The starting design was an antibody Fv whose heavy and light chains both sat against the U-box domain of human WD repeat, SAM and U-box domain-containing protein 1. All structures and binding outcomes here were computed predictions, and none was measured.

Target: GIPDEFICPITRELMKDPVIASDGYSYEKEAMENWISKKKRTSPMTNLVLPSAVLTPNRTLKMAINRWLETHQK

Starting design: VH: QVQLVQSGAEVKKPGSSVKVSCKASGGTLNDHIVSWVRQAPGQGLEYLGWINVMFDFEKYNEKFKGRVTITADKSTSTAYMELSSLRSEDTAVYYCARDTDSDYSLYPAIYYWGQGTMVTVSS VL: DVVMTQSPLSLPVTLGQPASISCRSSQSLPPVLAELSLYWFQQRPGQSPRRLIYKISERDSGVPDRFSGSGSGTDFTLKISRVEAEDVGVYYCMQHVNSQLTFGQGTKLEIK

Here is the predicted structure of the unmutated complex.
């Protein structure tokens, strides 16, 4: 099946635009932006306070997901 | 066995709003995805939106353009769907549905269905 | 937007005979995602829908083995090997793509 690390815990879907949050976990960008926009100050994964609201594109994970999809088209 | 129990039938005037509830018994909604689907008389099934209750994250069918609001109350294990600016074509049976506990439900899926709530919009 | 097209829309069948319902998706997906995306539902007269099949071909618990699903790519099929009176109702395929759930138009199965 699909590797768990490629799945957004919030959307429960394969991530298209993964971002890494200050908690060290990756999320679908839209989902984590929604979380922050609702003034949630905690990590969705740990419930601990997020050190910052900065979201950084996880380009390596995006490349890994796309490569995985290419090799599993059969 | 999980059962989804919905609020009773509603008769509404055009331009008003309706809020339908969906309560789980024999289980919970709190770590699940709840979807809302409607069926106009004699017609097929139409998706409205879903909510991941644990993360308070919702998605909507763009057709409804902000007329639908889906929420949940974890303390009562109840989901809600509110449809505003009602029109006669919104007359339908409204269903809530929940996914299963299985790993094979990676994507938001539908397994358990409520009994349906008839909403009639008439002058 | 994804469109799910079912055929036929009306399906009269003699008791004991096979039935076949086709569903075509307008969205081409990688095979691993397509497999996860496709479901079949049955709605008996006056009842809520009931899920029959998930992951294209996996029967849910309590679904008779006369029901089978198959397909790949954009073309999917639900088969009933021997139609029984309790099978009367409307059958819907559904595909989950990009956080959207799209139902086919429905196929009304009747005993002739």
């Amino acid at each position: 099946g699909i590797p768990d690390e490629f799945i957004c815990p919030i959307t429960r879907e394969l991530m298209k635009d993964p971002v890494i949050a200050s908690d060290g976990y990756s999320y679908e960008k839209e989902a984590m932006e929604n979380w922050i926009s609702k003034k949630k100050r905690t990590s969705p994964m740990t419930n601990l306070v997020l050190p910052s609201a900065v979201l950084t594109p996880n380009r390596t994970l995006k490349m890994a997901i796309n490569r995985w999809l290419e090799t599993h088209q059969k | 066995q999980v059962q989804l129990v919905q609020s009773g039938a509603e008769v509404k005037k055009p331009g008003s709003s309706v809020k339908v509830s969906c309560k789980a018994s024999g289980g919970t909604l709190n770590d699940h995805i709840v979807s809302w689907v409607r069926q106009a008389p004699g017609q097929g099934l139409e998706y409205l939106g879903w909510i991941n209750v644990m993360f308070d994250f919702e998605k909507y069918n763009e057709k409804f353009k902000g007329r639908v609001t889906i929420t949940a109350d974890k303390s009562t294990s109840t989901a809600y769907m509110e449809l505003s600016s009602l029109r006669s074509e919104d007359t339908a049976v409204y269903y809530c549905a929940r996914d299963t506990d299985s790993d094979y439900s990676l994507y938001p899926a539908i397994y358990y269905w409520g009994q349906g709530t008839m909403v009639t919009v008439s002058s | 937007d994804v469109v799910m097209t079912q055929s036929p829309l009306s399906l009269p069948v003699t008791l004991g005979q096979p039935a076949s319902i086709s569903c075509r998706s307008s969205q081409s997906l990688p095979p691993v995602l397509a497999e996860l995306s496709l479901y079949w539902f049955q709605q008996r007269p006056g009842q809520s829908p009931r899920r029959l099949i998930y992951k294209i071909s996996e029967r849910d618990s309590g679904v008779p083995d006369r029901f089978s699903g198959s397909g790949s790519g954009t073309d999917f099929t639900l088969k009933i090997s021997r139609v029984e009176a309790e099978d009367v109702g409307v059958y819907y395929c559904m595909q989950h793509v990009n956080s959207q759930l799209t139902f086919g138009q429905g196929t009304k199965l009747e005993i002739k």

Numbering runs sequentially along each chain, without an antibody numbering scheme. Binder residues are marked heavy or light, and all others are the target's.

In CDR-H2, heavy F55 lay against P9, I10, W35 and P44, and heavy F57 against I10, T11, A31 and N34, while heavy N52 hydrogen-bonded to the I10 backbone. Salt bridges joined heavy D56 to K38 and K40, heavy E58 to K38, heavy K59 to E30, and heavy D99 to R12. CDR-L1 laid nonpolar side chains over I2, L14, W68, L69 and Q73, and CDR-L3 hydrogen-bonded to E13 and K16.

Trial 1 combined heavy I33Y, light P30A and light V32N, and ranked far worse than the start. The original residues had rested on R12, L69 and W68, respectively, but the variant could not be placed reliably. Weaker nonpolar coverage of W68 and L69 may have contributed, although no substitution could be blamed individually.

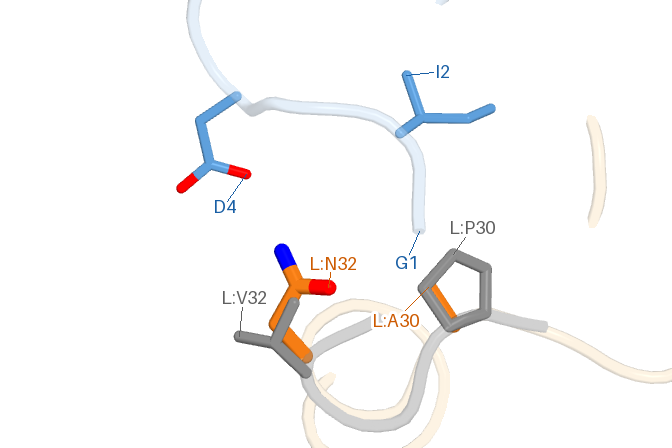
Light V32N and light P30A with target G1, I2 and D4, the old binder laid onto the new pose, with old side chains gray, new ones orange and target residues blue. The close-ups each come from a single predicted structure, whose polar contacts are dashed; some don't hold up in repeat predictions, and the text doesn't count them.

In trial 2, heavy F55V, light L36Q and light H96R were predicted to diminish binding greatly. Heavy V55 still reached I10 and P44 but no longer P9 or W35, and light Q36 lost the leucine's hold on I2. Light R96 formed a salt bridge with E13 and a hydrogen bond to the T11 backbone. The new polar contacts apparently could not make up for the lost hydrophobic packing.

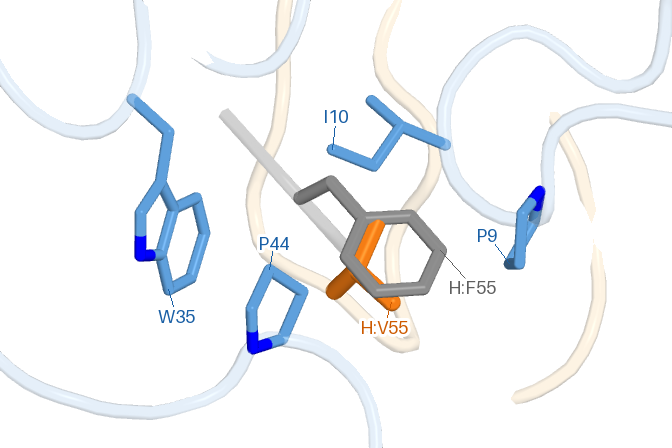
Heavy F55V with target P9, I10, W35 and P44.

Trial 3 made heavy F57M, heavy E58S and light L33I, and ranked far lower than the start. It removed the ring beside I10 and A31 and an acid paired with K38, and reshaped the side chain against L14 and L69. Any of these could have mattered, and the pose was too uncertain to show new contacts.

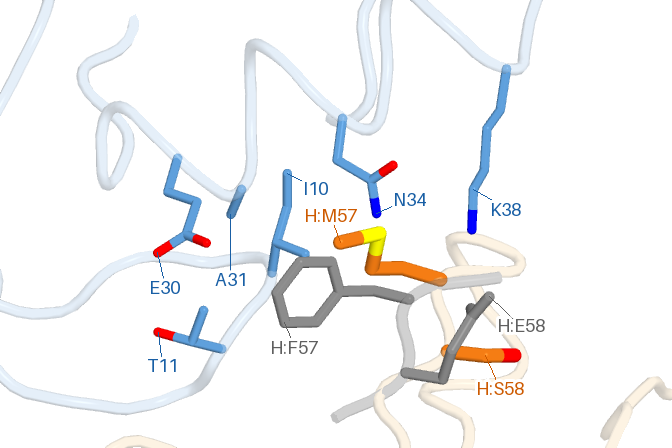
Heavy F57M and heavy E58S with target I10, T11, E30, A31, N34 and K38.

With heavy Y104D, light L36Y and light H96Y in trial 4, predicted binding was improved. Light Y36 stayed against I2, and light Y96 both packed against E13 and hydrogen-bonded to it, as the histidine had. Heavy position 104 had no consistent contact before or after. The larger tyrosines may have filled their sites more fully, but the contacts did not single out a cause. All three substitutions entered the running best.

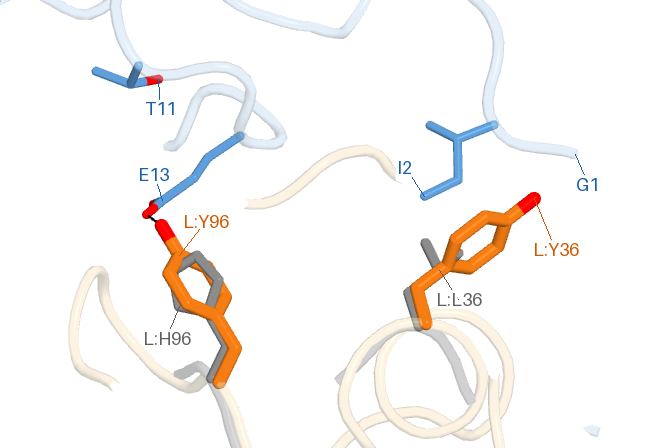
Light H96Y and light L36Y with target G1, I2, T11 and E13.

Trial 5 tried heavy T100D and heavy S105Q with the reversions heavy D104Y and light Y96H, leaving predicted binding essentially unchanged. Light H96 kept the hydrogen bond to E13 but lost the packing. Heavy D100 stayed clear of the target, and heavy Y104 and heavy Q105 only grazed it. New CDR-H3 backbone hydrogen bonds to R12 may have offset the loss at E13. The running best stood.

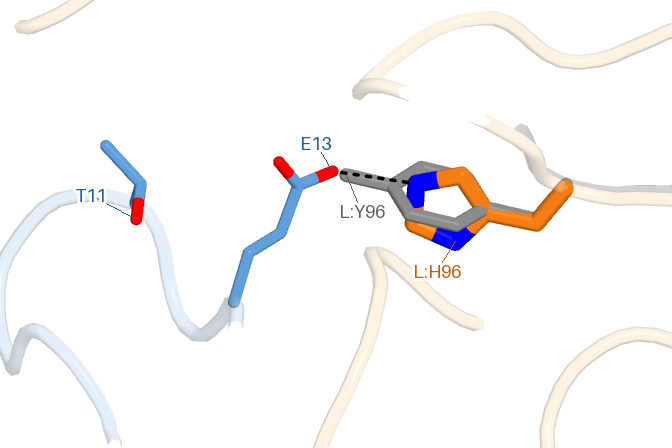
Light Y96H with target T11 and E13.

Heavy I33F, T100S, L106P and Y107P made up trial 6, which ranked higher than the running best. Heavy F33 lay against R12 as the isoleucine had, and an aromatic face generally suits arginine's flat guanidinium group. In CDR-H3, heavy P106 gave up contact with I2 and I7, heavy P107 met R12 where the tyrosine had met E13, and heavy S100 had no lasting contact. The prolines may also have stiffened the loop. All four were carried forward.

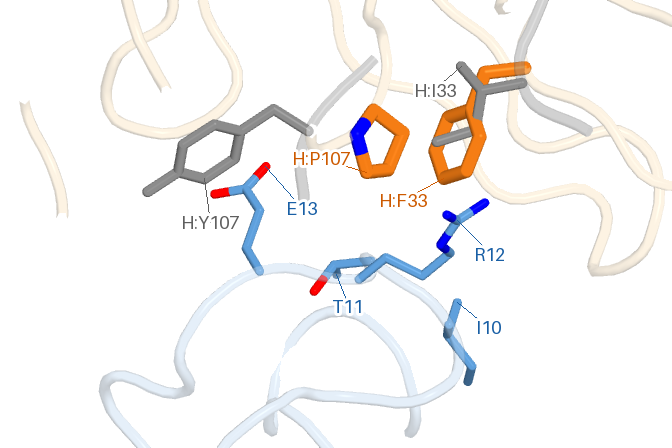
Heavy I33F and heavy Y107P with target I10, T11, R12 and E13.

Trial 7 introduced heavy P107F, light P30D and light Y96H, and predicted binding was sharply reduced. The replaced residues had touched R12, L69 and E13, respectively, and no dependable pose emerged without them. Removing two loop prolines and placing a charge beside L69 were both plausible costs.

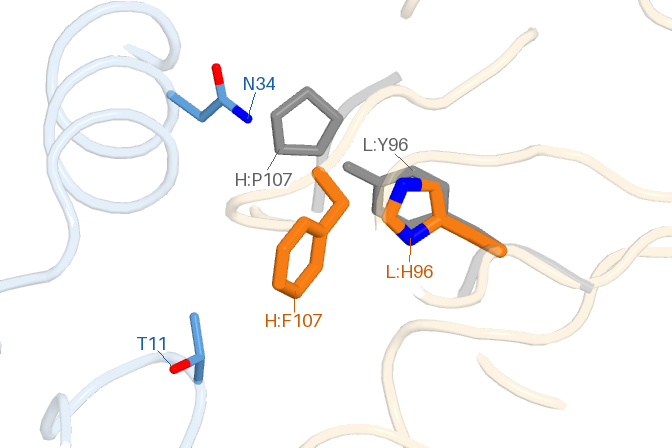
Heavy P107F and light Y96H with target T11 and N34, the old binder laid onto the new pose.

Heavy P108N, alone in trial 8, ranked about level with the running best and was not kept. Neither residue engaged the target consistently. Small shifts elsewhere may have cancelled out: heavy P107 gained contact with E13 and light V32 with G1, while light L33 left L69 and light Y96 stopped packing against E13.

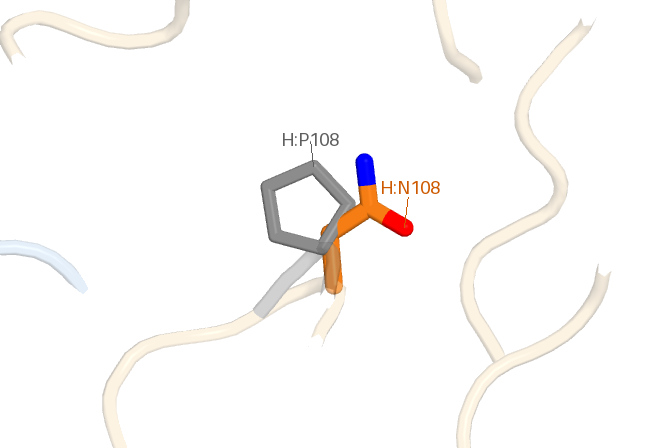
Heavy P108N, with no target residue near enough to draw.

Trial 9 made the single substitution heavy K59H and ranked far worse. The lysine had formed a salt bridge with E30, and the histidine variant had no trustworthy placement. Histidine is shorter and mostly uncharged at neutral pH, which suggested that this site needed a long, positive side chain.

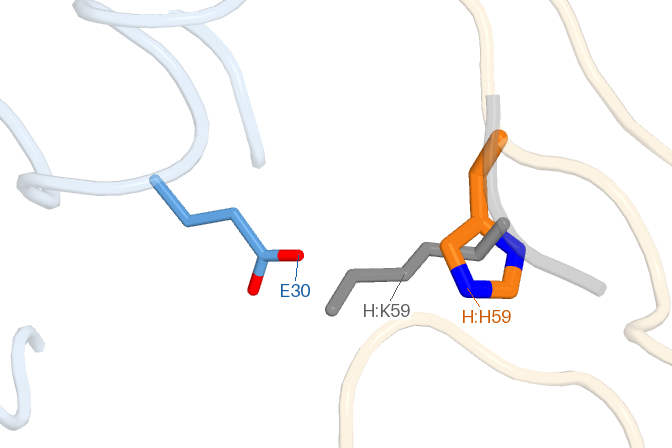
Heavy K59H with target E30.

In trial 10, heavy K59R, light P30N and light N98Q were predicted to diminish binding. Heavy R59 kept the E30 salt bridge and added one to E13, and light Q98 still hydrogen-bonded to K16. Light N30 exchanged packing against L69 for packing against H72 and hydrogen bonds to both backbones. Light L33 also lost L69, and light P31 lost Q73, so looser CDR-L1 packing may have outweighed the polar gains.

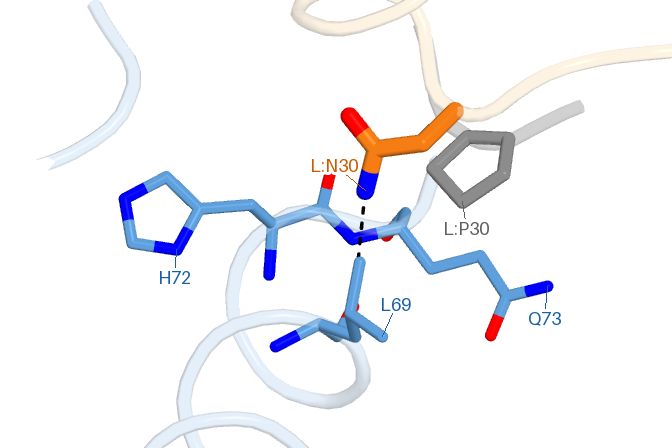
Light P30N with target L69, H72 and Q73.

Trial 11 combined heavy D31N, P107F and Y111K with light P31G, and ranked lower. Light P31 had rested against Q73 and K74, whereas glycine merely brushed H72 and K74, and light L33 again left L69. Heavy F107 traded packing against R12 for a backbone hydrogen bond, while heavy positions 31 and 111 remained without stable contacts. Losing the prolines' packing and rigidity was one possible explanation.

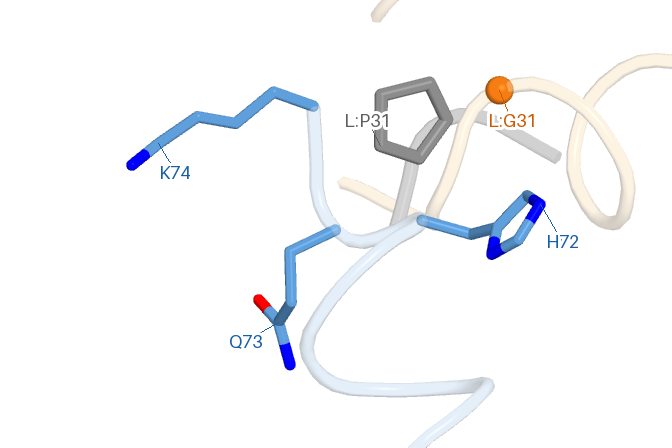
Light P31G with target H72, Q73 and K74.

The lone reversion heavy F33I in trial 12 reduced predicted binding. Isoleucine still touched R12, and CDR-H3 gained backbone hydrogen bonds to that residue, but light P31 lost K74 and light S99 lost its backbone bond to E13. This isolated a benefit of phenylalanine, probably from its broader, aromatic surface against the arginine.

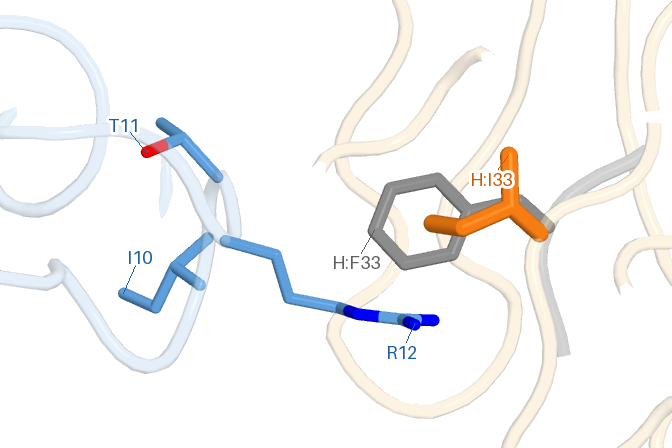
Heavy F33I with target I10, T11 and R12.

Trial 13 put heavy F33I, S100E and P107Y together with light P30R, and ranked far lower. Heavy I33 stayed on R12, heavy position 107 shifted from R12 to E13, and heavy E100 found no steady partner. Light R30 kept contact with L69, bonded to its backbone and formed a salt bridge with E70, but light P31 lost Q73 and light N98 lost K16. The missing ring at heavy 33 likely accounted for part of the drop.

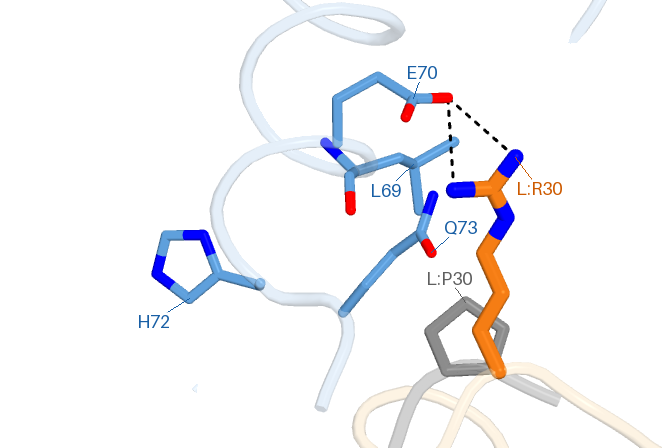
Light P30R with target L69, E70, H72 and Q73.

Light E58N, in CDR-L2, ranked slightly better in trial 14. Neither side chain made a persistent target contact. In CDR-H3, heavy P106 came against I7 and heavy P108 took over from heavy P107 against R12, so the small gain may have been indirect. This variant became the running best.

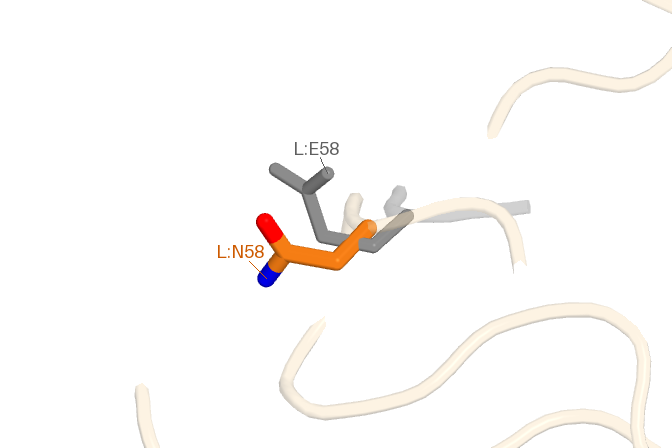
Light E58N, with no target residue near enough to draw.

Trial 15 tested heavy F57V alone, and predicted binding was greatly reduced. The phenylalanine had spanned from I10 and T11 in a target loop to A31 and N34 in a helix. With valine the pose became uncertain, presumably because a short, branched side chain could not cover that surface.

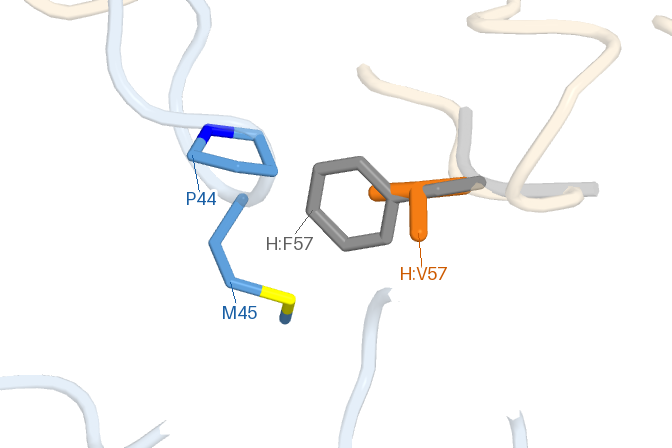
Heavy F57V with target P44 and M45, the old binder laid onto the new pose.

Heavy N52Q, F57T, D103E and P108Q, in trial 16, ranked far worse than the running best. Heavy N52 had bonded to the I10 backbone, heavy P108 had leaned on R12, and heavy D103 had skimmed it. The new contacts could not be read with confidence. Another small residue at heavy 57 was a likely cause, though the other substitutions may have contributed.

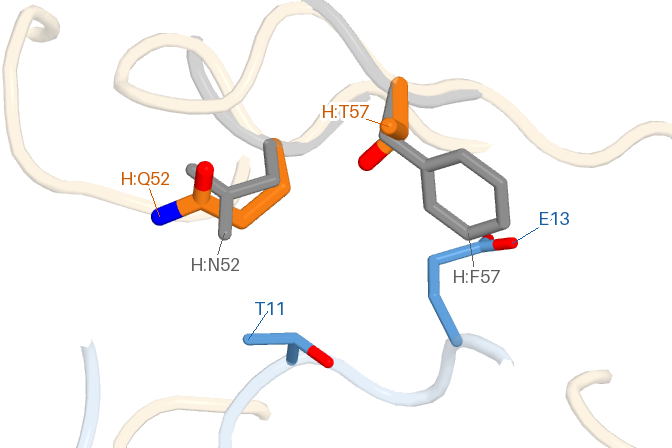
Heavy F57T and heavy N52Q with target T11 and E13, the old binder laid onto the new pose.

Trial 17 made heavy F57Y, P107E and P108Q, and predicted binding was about the same. Heavy Y57 retained the ring's contacts and added packing and a hydrogen bond with E30. Heavy E107 formed a salt bridge with R12 as heavy D99 lost its own, and heavy Q108 swapped packing against R12 for a bond to the T11 backbone. Gains and losses appeared to balance, and none of the three was kept.

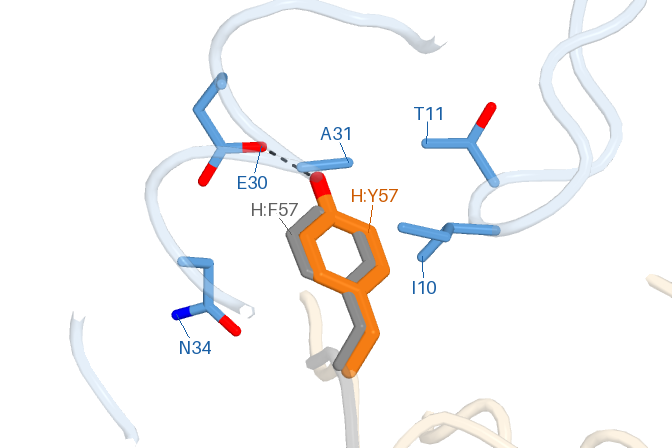
Heavy F57Y with target I10, T11, E30, A31 and N34.

The best design overall came from trial 14. It carried heavy I33F, T100S, Y104D, L106P and Y107P, with light L36Y, E58N and H96Y. It ranked far better than the start, and its interface was predicted with confidence.

Final design: VH: QVQLVQSGAEVKKPGSSVKVSCKASGGTLNDHFVSWVRQAPGQGLEYLGWINVMFDFEKYNEKFKGRVTITADKSTSTAYMELSSLRSEDTAVYYCARDSDSDDSPPPAIYYWGQGTMVTVSS VL: DVVMTQSPLSLPVTLGQPASISCRSSQSLPPVLAEYSLYWFQQRPGQSPRRLIYKISNRDSGVPDRFSGSGSGTDFTLKISRVEAEDVGVYYCMQYVNSQLTFGQGTKLEIK

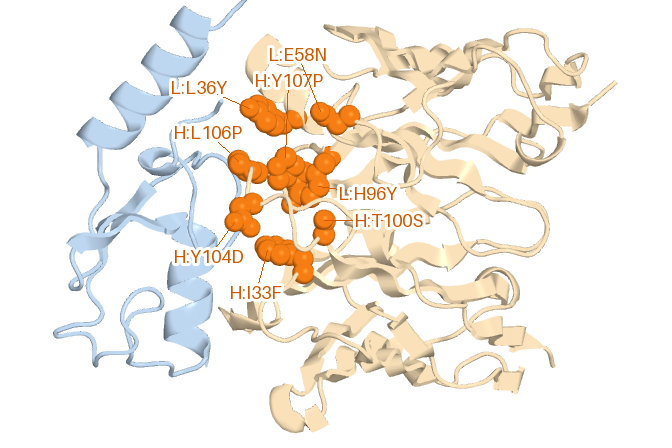
The whole final complex, with the target pale blue, the binder pale orange and side chains that differ from the start as orange spheres.

The predictions most clearly favored an aromatic ring at heavy 57 across I10, T11, A31 and N34, a long positive side chain at heavy 59 facing E30, and phenylalanine at heavy 33 against R12. Each was supported by a single substitution. Tyrosine appeared tolerable at heavy 57, and arginine preserved the heavy 59 salt bridge, though only within a variant that ranked lower.

With less certainty, since they changed in groups, the predictions favored heavy F55 over I10, W35 and P44, light Y36 against I2, light Y96 at E13, and a nonpolar CDR-L1 retaining light P30, P31, V32 and L33 toward the target's C-terminal end. The best design also kept polar links from heavy N52 to the I10 backbone, heavy D56 and heavy E58 to K38, heavy D99 to R12, light N98 to K16 and light S99 to E13. CDR-H3 accepted more variation. The predictions argued against small side chains in place of the CDR-H2 rings, histidine at heavy 59, and giving up hydrophobic packing for extra hydrogen bonds or salt bridges.